Interviewer: The target is a lasso peptide biosynthesis protein from Eubacteriales, possibly a single domain of it, and the binder is a nanobody. Both are numbered sequentially, with no antibody numbering scheme.

Target: MEELLCKLLKYMKAEHWVGACHATSSVLFVALSELGYNPILCIGEVRYKEILFDHSWIELDGKIIDLALSMALKDVDVSAPIVLDKDLSTLQKYEGQYGVTDGNGLDFEANSIMKNSFLDYMNGFPGLKNGLWDVVNIILDGKQNIDKLRIKYESVERNYINKKIY

Starting nanobody: QVQLVESGGGLVQPGGSLRLSCAASGFTFSYYNMYWVRQAPGKGPEWLSHMGANGNYAKYTDSVKGRFTISRDNAKNTLYLQMNSLKPDDTAVYYCVALNYYFSDEVYWGQGTQVTVSS

Predicted structure:
Amino acid sequence: MEELLCKLLKYMKAEHWVGACHATSSVLFVALSELGYNPILCIGEVRYKEILFDHSWIELDGKIIDLALSMALKDVDVSAPIVLDKDLSTLQKYEGQYGVTDGNGLDFEANSIMKNSFLDYMNGFPGLKNGLWDVVNIILDGKQNIDKLRIKYESVERNYINKKIY
Amino acid sequence: QVQLVESGGGLVQPGGSLRLSCAASGFTFSYYNMYWVRQAPGKGPEWLSHMGANGNYAKYTDSVKGRFTISRDNAKNTLYLQMNSLKPDDTAVYYCVALNYYFSDEVYWGQGTQVTVSS
């Protein structure tokens, strides 16, 4: 697992994937599943201090994996990936709240992603012949049959998490 | 400077056809999913259709499926909406919307073009 996460983080940095939580989590979901893990692909609102934003992340055995925070949008002051509940900058548990809501729901972008199939999302990534499947193949060392991956993951759905908060 | 400029609206009789265009500039058009959204007087915005960045898929709301066709020409940085079998209920301002849902939350809106379907 650690080697996979390292490869994806290196890829995100080299390709300047800033604000790419939905793409990052989608690639990671497929790659972790191919390595024999049972990840959950999550979408919802996340709160860090006073900032509430739409986000996608991975849950594995009830723990958070969120690599996209290390490449966050300029308005979110979070600088390190979360790996299995651990903030890699502090080596402590992450401080955010995942899958919480104040009742406003997902924005236009996140709702648009939810309207598309996982297959359409993965295939539609611009600038790559096979979309995000090419990224999956890169971080899995170029050994994958992309057409088999498309069939295997065609029915994947994002898990919308929306717990009320006070 | 990002611009989305819609054109092709106007007055048409019920059962008629119109083709809307949206000219894009100031961003890499082929990296953006493109949307048609309309807003009728006194109503909220209604998503109608969108197309993937490379034109690999198109989605439609039920009320326009089979009557409207979205298309794009990435070489001309232009989005289109072919509207057939128009009804008075299609009367609205039609907006072109650009969204890159892989890398940023930025959403760009055009100024809109009026479509009026009336006898």
């Amino acid at each position: 697992m650690e080697e996979l996460l390292c490869k994806l983080l290196k890829y995100m940095k080299a390709e300047h994937w800033v604000g790419a939580c939905h793409a990052t989590s989608s690639v990671l979901f497929v790659a972790l599943s191919e390595l024999g893990y049972n990840p959950i692909l999550c979408i919802g609102e996340v709160r860090y201090k006073e900032i509430l934003f739409d986000h996608s992340w991975i849950e594995l055995d009830g723990k958070i994996i969120d690599l996209a925070l290390s490449m966050a949008l300029k308005d979110v002051d979070v600088s390190a990936p979360i790996v299995l509940d651990k903030d890699l900058s502090t080596l402590q548990k992450y401080e955010g709240q995942y899958g919480v809501t104040d009742g406003n729901g997902l924005d236009f972008e996140a709702n648009s992603i939810m309207k598309n199939s996982f297959l359409d999302y993965m295939n539609g990534f611009p600038g790559l012949k096979n979309g995000l499947w090419d990224v999956v193949n890169i971080i899995l060392d170029g050994k994958q049959n992309i057409d088999k991956l498309r069939i295997k993951y065609e029915s994947v759905e994002r898990n919308y998490i929306n717990k009320k908060i006070y | 400077q990002v611009q989305l400029v819609e054109s092709g609206g106007g007055l048409v009789q019920p059962g008629g056809s119109l083709r809307l265009s949206c000219a894009a500039s100031g961003f890499t058009f082929s990296y953006y999913n493109m949307y048609w959204v309309r807003q009728a007087p006194g109503k909220g915005p209604e998503w109608l259709s969108h197309m993937g960045a490379n034109g690999n898929y198109a989605k439609y709301t039920d009320s326009v499926k089979g009557r409207f066709t979205i298309s794009r020409d990435n070489a001309k940085n232009t989005l289109y909406l072919q509207m057939n079998s128009l009804k008075p209920d299609d009367t609205a301002v039609y907006y072109c919307v650009a969204l890159n849902y892989y890398f940023s939350d930025e959403v760009y809106w055009g100024q809109g073009t009026q479509v009026t379907v009336s006898s």

What is the site like?

Designer: The target's helices supply F108, E109, S112, I113, K115, D120, Y121 and G124, and its loops add W17 through A20, L73, N116, F125 and P126. All structures and binding changes here come from a prediction model and its scoring, not from experiments.

Interviewer: What does the binder substitution Y102M do?

Designer: Predicted binding is weaker. In CDR3, Y102 rests against the target's Y121, G124, F125, P126 and L132, and hydrogen-bonds to the backbone of Y121 and F125. Methionine has neither ring nor hydroxyl, and the model cannot place this variant reliably.

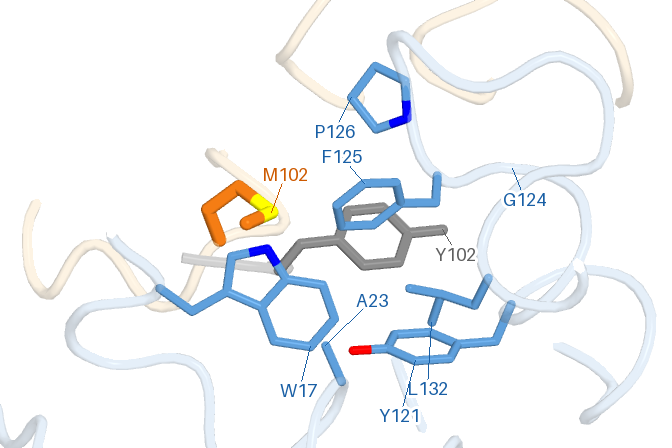
Y102M laid onto the parent's pose near Y121, F125 and P126, with the old side chain gray, the new one orange and target residues blue. Dashes in these pictures mark polar contacts in a single prediction; only those that persist from model to model count as bonds in the text.

Interviewer: And D105F, also in CDR3?

Designer: It is inferior by the score. D105 lies against the target's L73. A phenyl ring might seem suited to a leucine, but no dependable pose emerges, so excess bulk is only a guess.

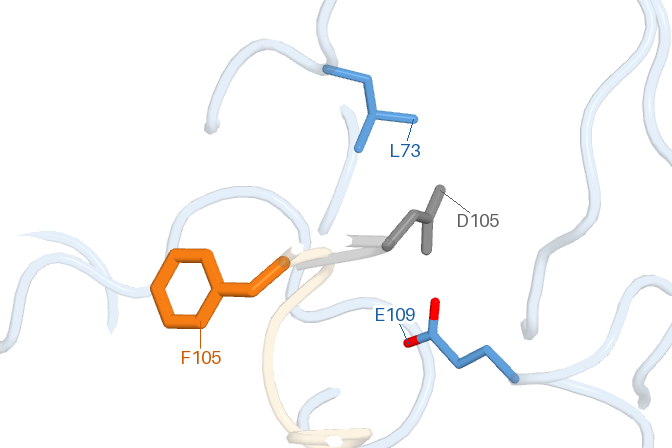
D105F with target L73 and E109.

Interviewer: How about Y102Q?

Designer: It is predicted to be harmful, and the pose is uncertain. Glutamine can donate hydrogen bonds, but presumably cannot replace a flat ring against the target's Y121, F125 and P126.

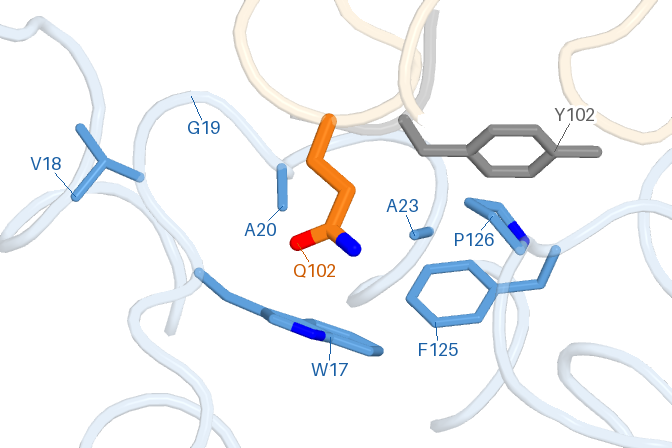
Y102Q with target W17, A20, F125 and P126.

Interviewer: What happens with Y101V?

Designer: Predicted binding is stronger, so this becomes the parent. Valine gives up tyrosine's contact with the target's E109 and hydrogen bond to N116, but still touches I113 and Y121 and keeps the backbone bond to Y121. The binder's V107 also reaches F108. A compact hydrophobic group may let CDR3 settle better.

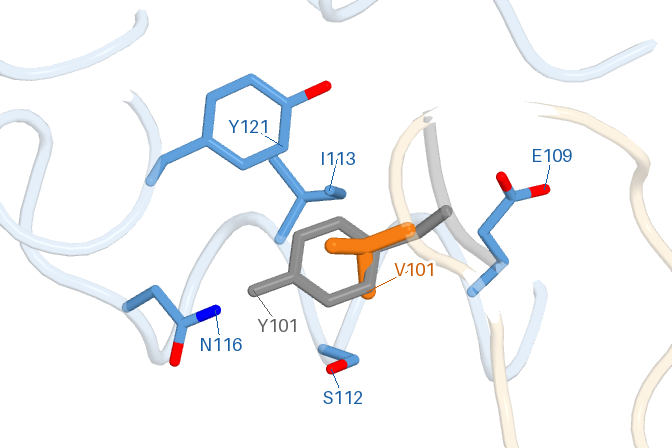
Y101V with target E109, I113, N116 and Y121.

Interviewer: What about L99R?

Designer: That trial is inferior by the score. L99, in CDR3, touches the target's F108 and E109. Arginine forms a salt bridge with E109 but leaves F108, and the pose shifts. The binder's Y31 gains contacts with G124 and F125, while its Y35 loses S112 and its W47 loses K115. The charge pair apparently cannot repay the lost packing.

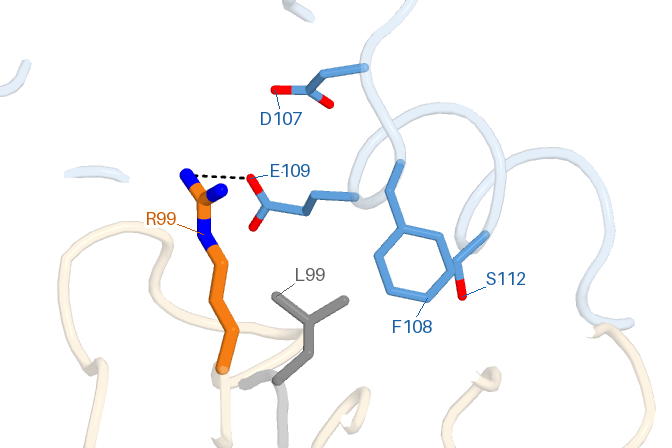
L99R with target F108 and E109.

Interviewer: How does Y35N/V97M fare?

Designer: Predicted binding is far weaker. In the parent, CDR1's Y35 and CDR3's V97 both touch the target's F108, and Y35 hydrogen-bonds to S112. Losing a ring and lengthening its neighbor may spoil that fit, but the pose is unreliable and neither substitution can be blamed alone.

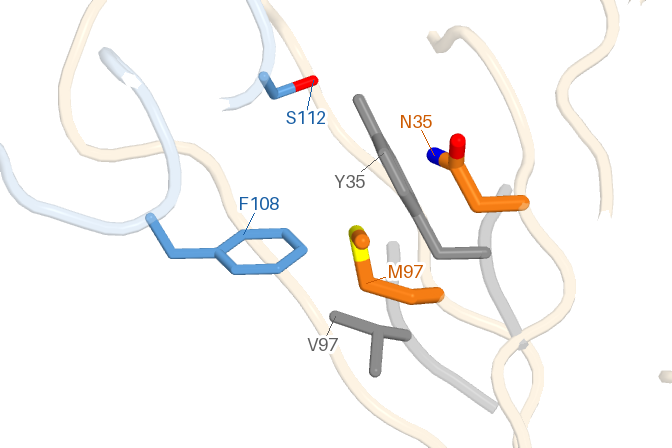
Y35N/V97M with target F108 and S112.

Interviewer: And Y102I?

Designer: It is predicted to be very harmful, with no trustworthy pose. Isoleucine cannot make tyrosine's hydrogen bonds to the target backbone, which in this parent include G124. As with methionine, hydrophobicity alone seems insufficient.

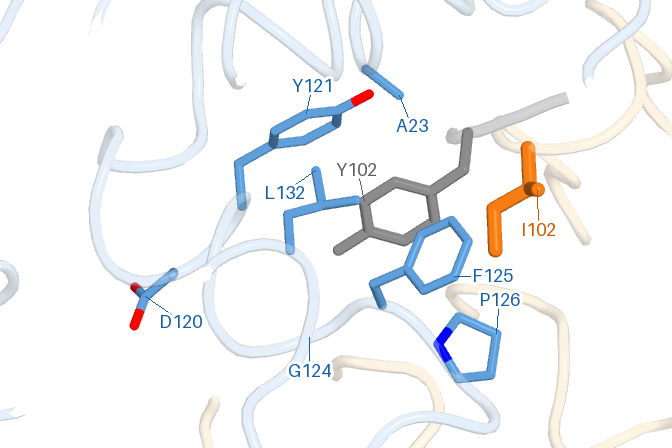
Y102I laid onto the parent's pose near target Y121, G124, F125 and P126.

Interviewer: What does D105T do?

Designer: It is predicted to be harmless, with essentially no change, so the parent stays. In this parent D105 has no consistent target contact, and threonine makes none either.

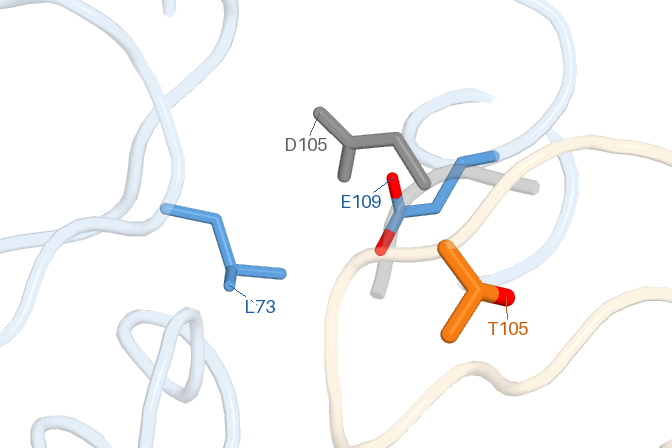
D105T with target L73 and E109.

Interviewer: And N100V?

Designer: Predicted binding weakens. Both residues only graze the target's E109, but the binder's V107 loses F108. Valine's branching may alter the shape of CDR3, an indirect effect at most.

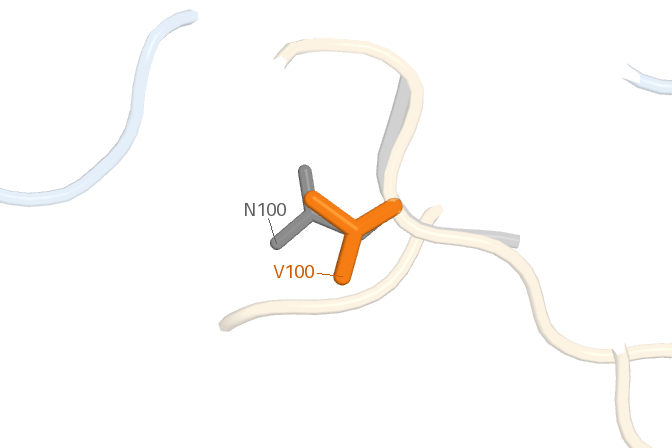
N100V, with no target residue close enough to draw.

Interviewer: What comes of S30T/V101M?

Designer: The pair is inferior by the score. Position 30 just brushes the target's P126 either way. Methionine keeps valine's contacts and adds S112 and N116, and the binder's D105 meets L73, but V107 comes off F108. That would fit a preference for a compact residue at 101, though S30T may contribute.

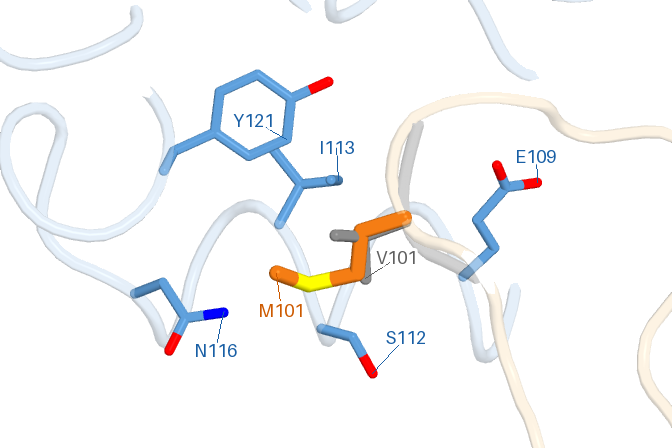
V101M with target S112, I113, N116 and Y121.

Interviewer: What about Y31F, in CDR1?

Designer: It is predicted to be harmful. Only a hydroxyl is removed, and either ring sits against the target's P126, so the contacts do not explain the loss.

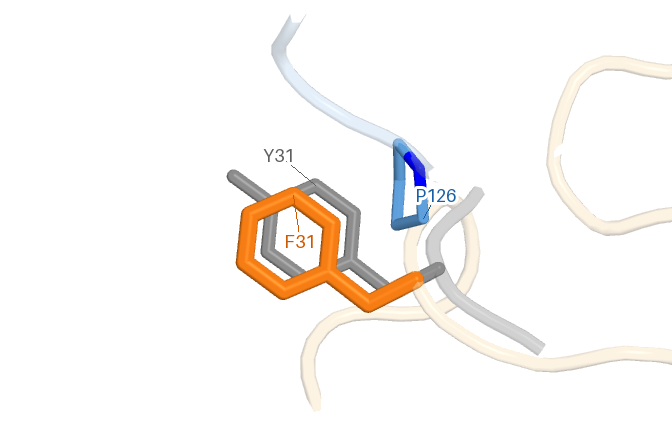
Y31F with target P126.

Interviewer: And H50L/D105N?

Designer: Predicted binding is much weaker, and the pose is unresolved. H50, in CDR2, hydrogen-bonds to the target's N116, which leucine's side chain cannot do. D105 has no stable contact here and tolerates threonine, so H50L is the likelier cause, though it is not tested alone.

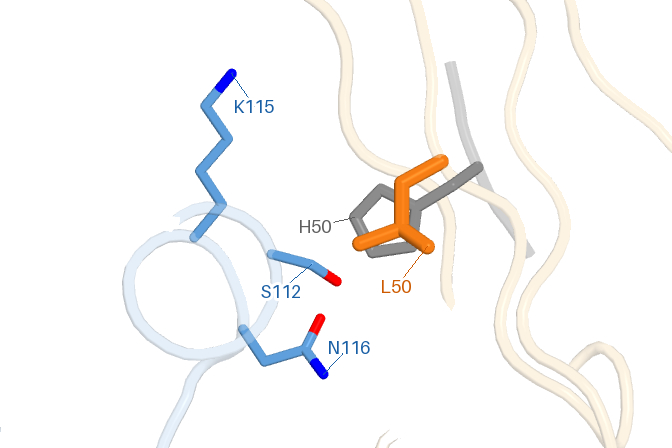
H50L with target S112, K115 and N116.

Interviewer: How does Y57N turn out?

Designer: It is inferior by the score. Y57, in CDR2, lies against the target's N116 and D120 and hydrogen-bonds to N116. Asparagine makes only a hydrogen bond to D120, and the binder's K59 loses its salt bridge with that residue. The ring may help organize this polar edge.

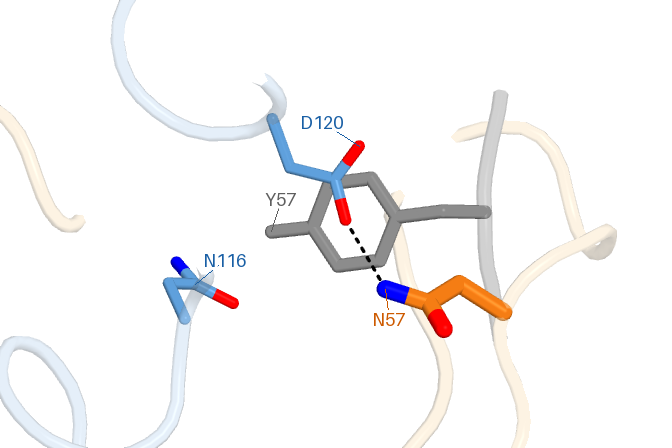
Y57N with target N116 and D120.

Interviewer: What about A53R/Y102W?

Designer: Predicted binding is stronger, and both substitutions enter the parent. In CDR2, alanine makes no lasting contact, whereas arginine reaches the target's G124 and P126 and hydrogen-bonds to the G124 backbone. Tryptophan preserves most of tyrosine's packing and the bond to Y121, but drops L132 and the bonds to G124 and F125. The binder's Y57 also stops packing against N116. An aromatic hydrogen-bond donor seems to fit at 102, but the credit belongs to the pair.

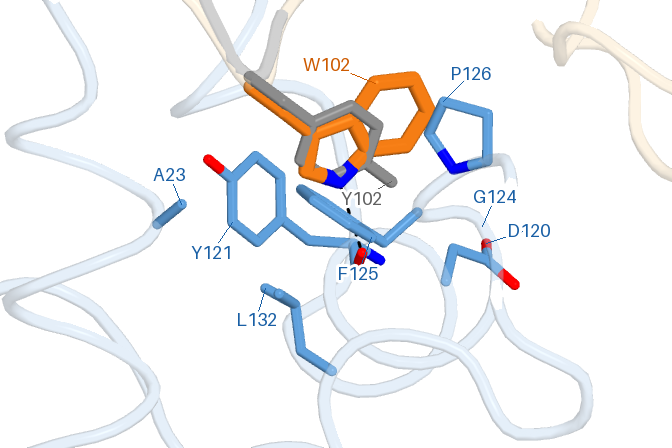
Y102W with target Y121, G124, F125 and P126.

Interviewer: And S104T?

Designer: It is predicted to be harmless, about level with the parent, which stays. S104, in CDR3, hydrogen-bonds to the target's G19 backbone and to E109, while threonine only skims them. The binder also loses H50's bond to N116 and L99's contact with F108. The contacts do not explain why this costs so little.

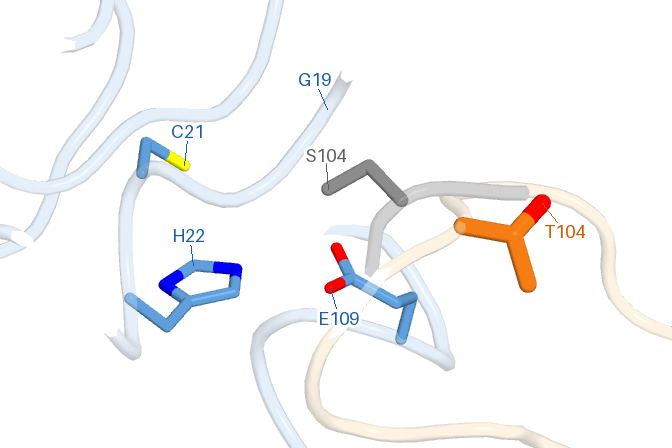
S104T with target G19 and E109.

Interviewer: What does E106N do?

Designer: It is superior by the score and is carried forward. This CDR3 glutamate has no regular target contact, and asparagine only just touches the target's E109. Removing a negative charge near that acid may help, even though the binder's Y35 loses its hydrogen bond to S112 and its D105 now sits close to E109.

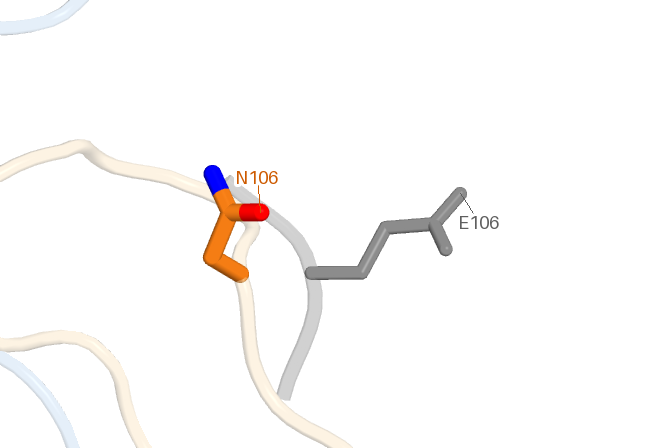
E106N, with no target residue close enough to draw.

Interviewer: And D105G?

Designer: It is predicted to be helpful and is kept. In this parent, D105 touches the target's L73 and bonds to E109 through its backbone, with the two acids close together. Glycine loses L73 but keeps the bond without the repulsion. Threonine changes little in an earlier parent lacking that close approach, so the benefit may depend on context or on glycine's flexibility.

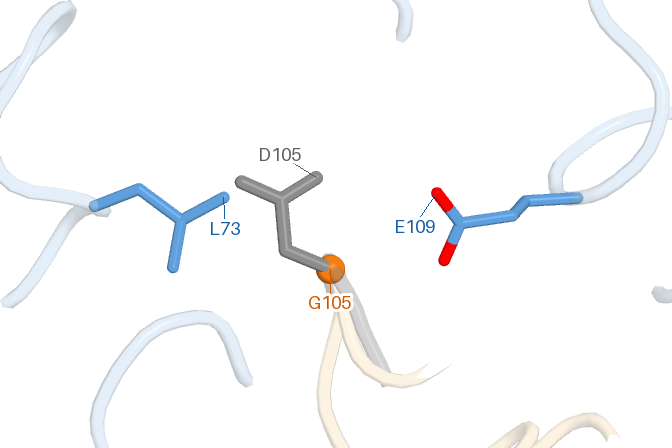
D105G with target L73 and E109.

Interviewer: Which design is best overall?

Designer: The one carrying A53R/Y101V/Y102W/D105G/E106N. Its predicted binding is far stronger than the starting nanobody's, and its interface is modelled with confidence.

Final nanobody: QVQLVESGGGLVQPGGSLRLSCAASGFTFSYYNMYWVRQAPGKGPEWLSHMGRNGNYAKYTDSVKGRFTISRDNAKNTLYLQMNSLKPDDTAVYYCVALNVWFSGNVYWGQGTQVTVSS

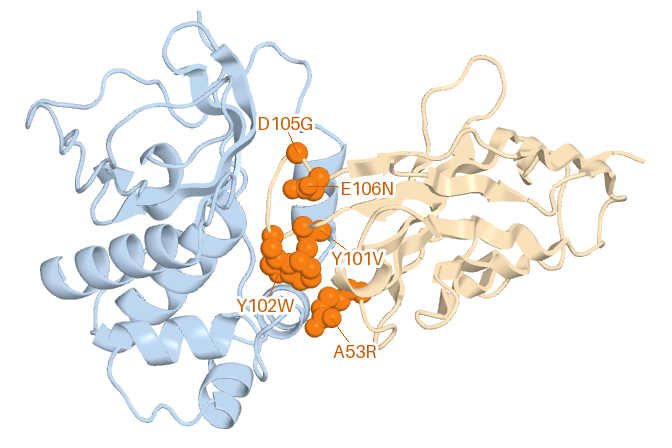
The final complex, with the target pale blue, the binder pale orange and side chains that differ from the start as orange spheres.

Interviewer: What does this target want from a binder?

Designer: The predictions favor covering two hydrophobic patches. The target's F108 is surrounded by the binder's Y35, V37, V97, L99 and W109. The patch around the target's Y121, F125 and P126 suits a compact hydrophobic residue at 101 and an aromatic hydrogen-bond donor at 102, flanked by Y31, F103 and R53, which arrives together with W102.

At the polar edge, they favor keeping the binder's H50, Y57 and K59 facing the target's K115, N116 and D120. Near the target's E109, they favor small, uncharged residues at 104 through 106, and keeping asparagine at 100.

They argue against nonaromatic residues at 102, a bulky ring at 105, acids close to E109, and trading packing on F108 for a salt bridge.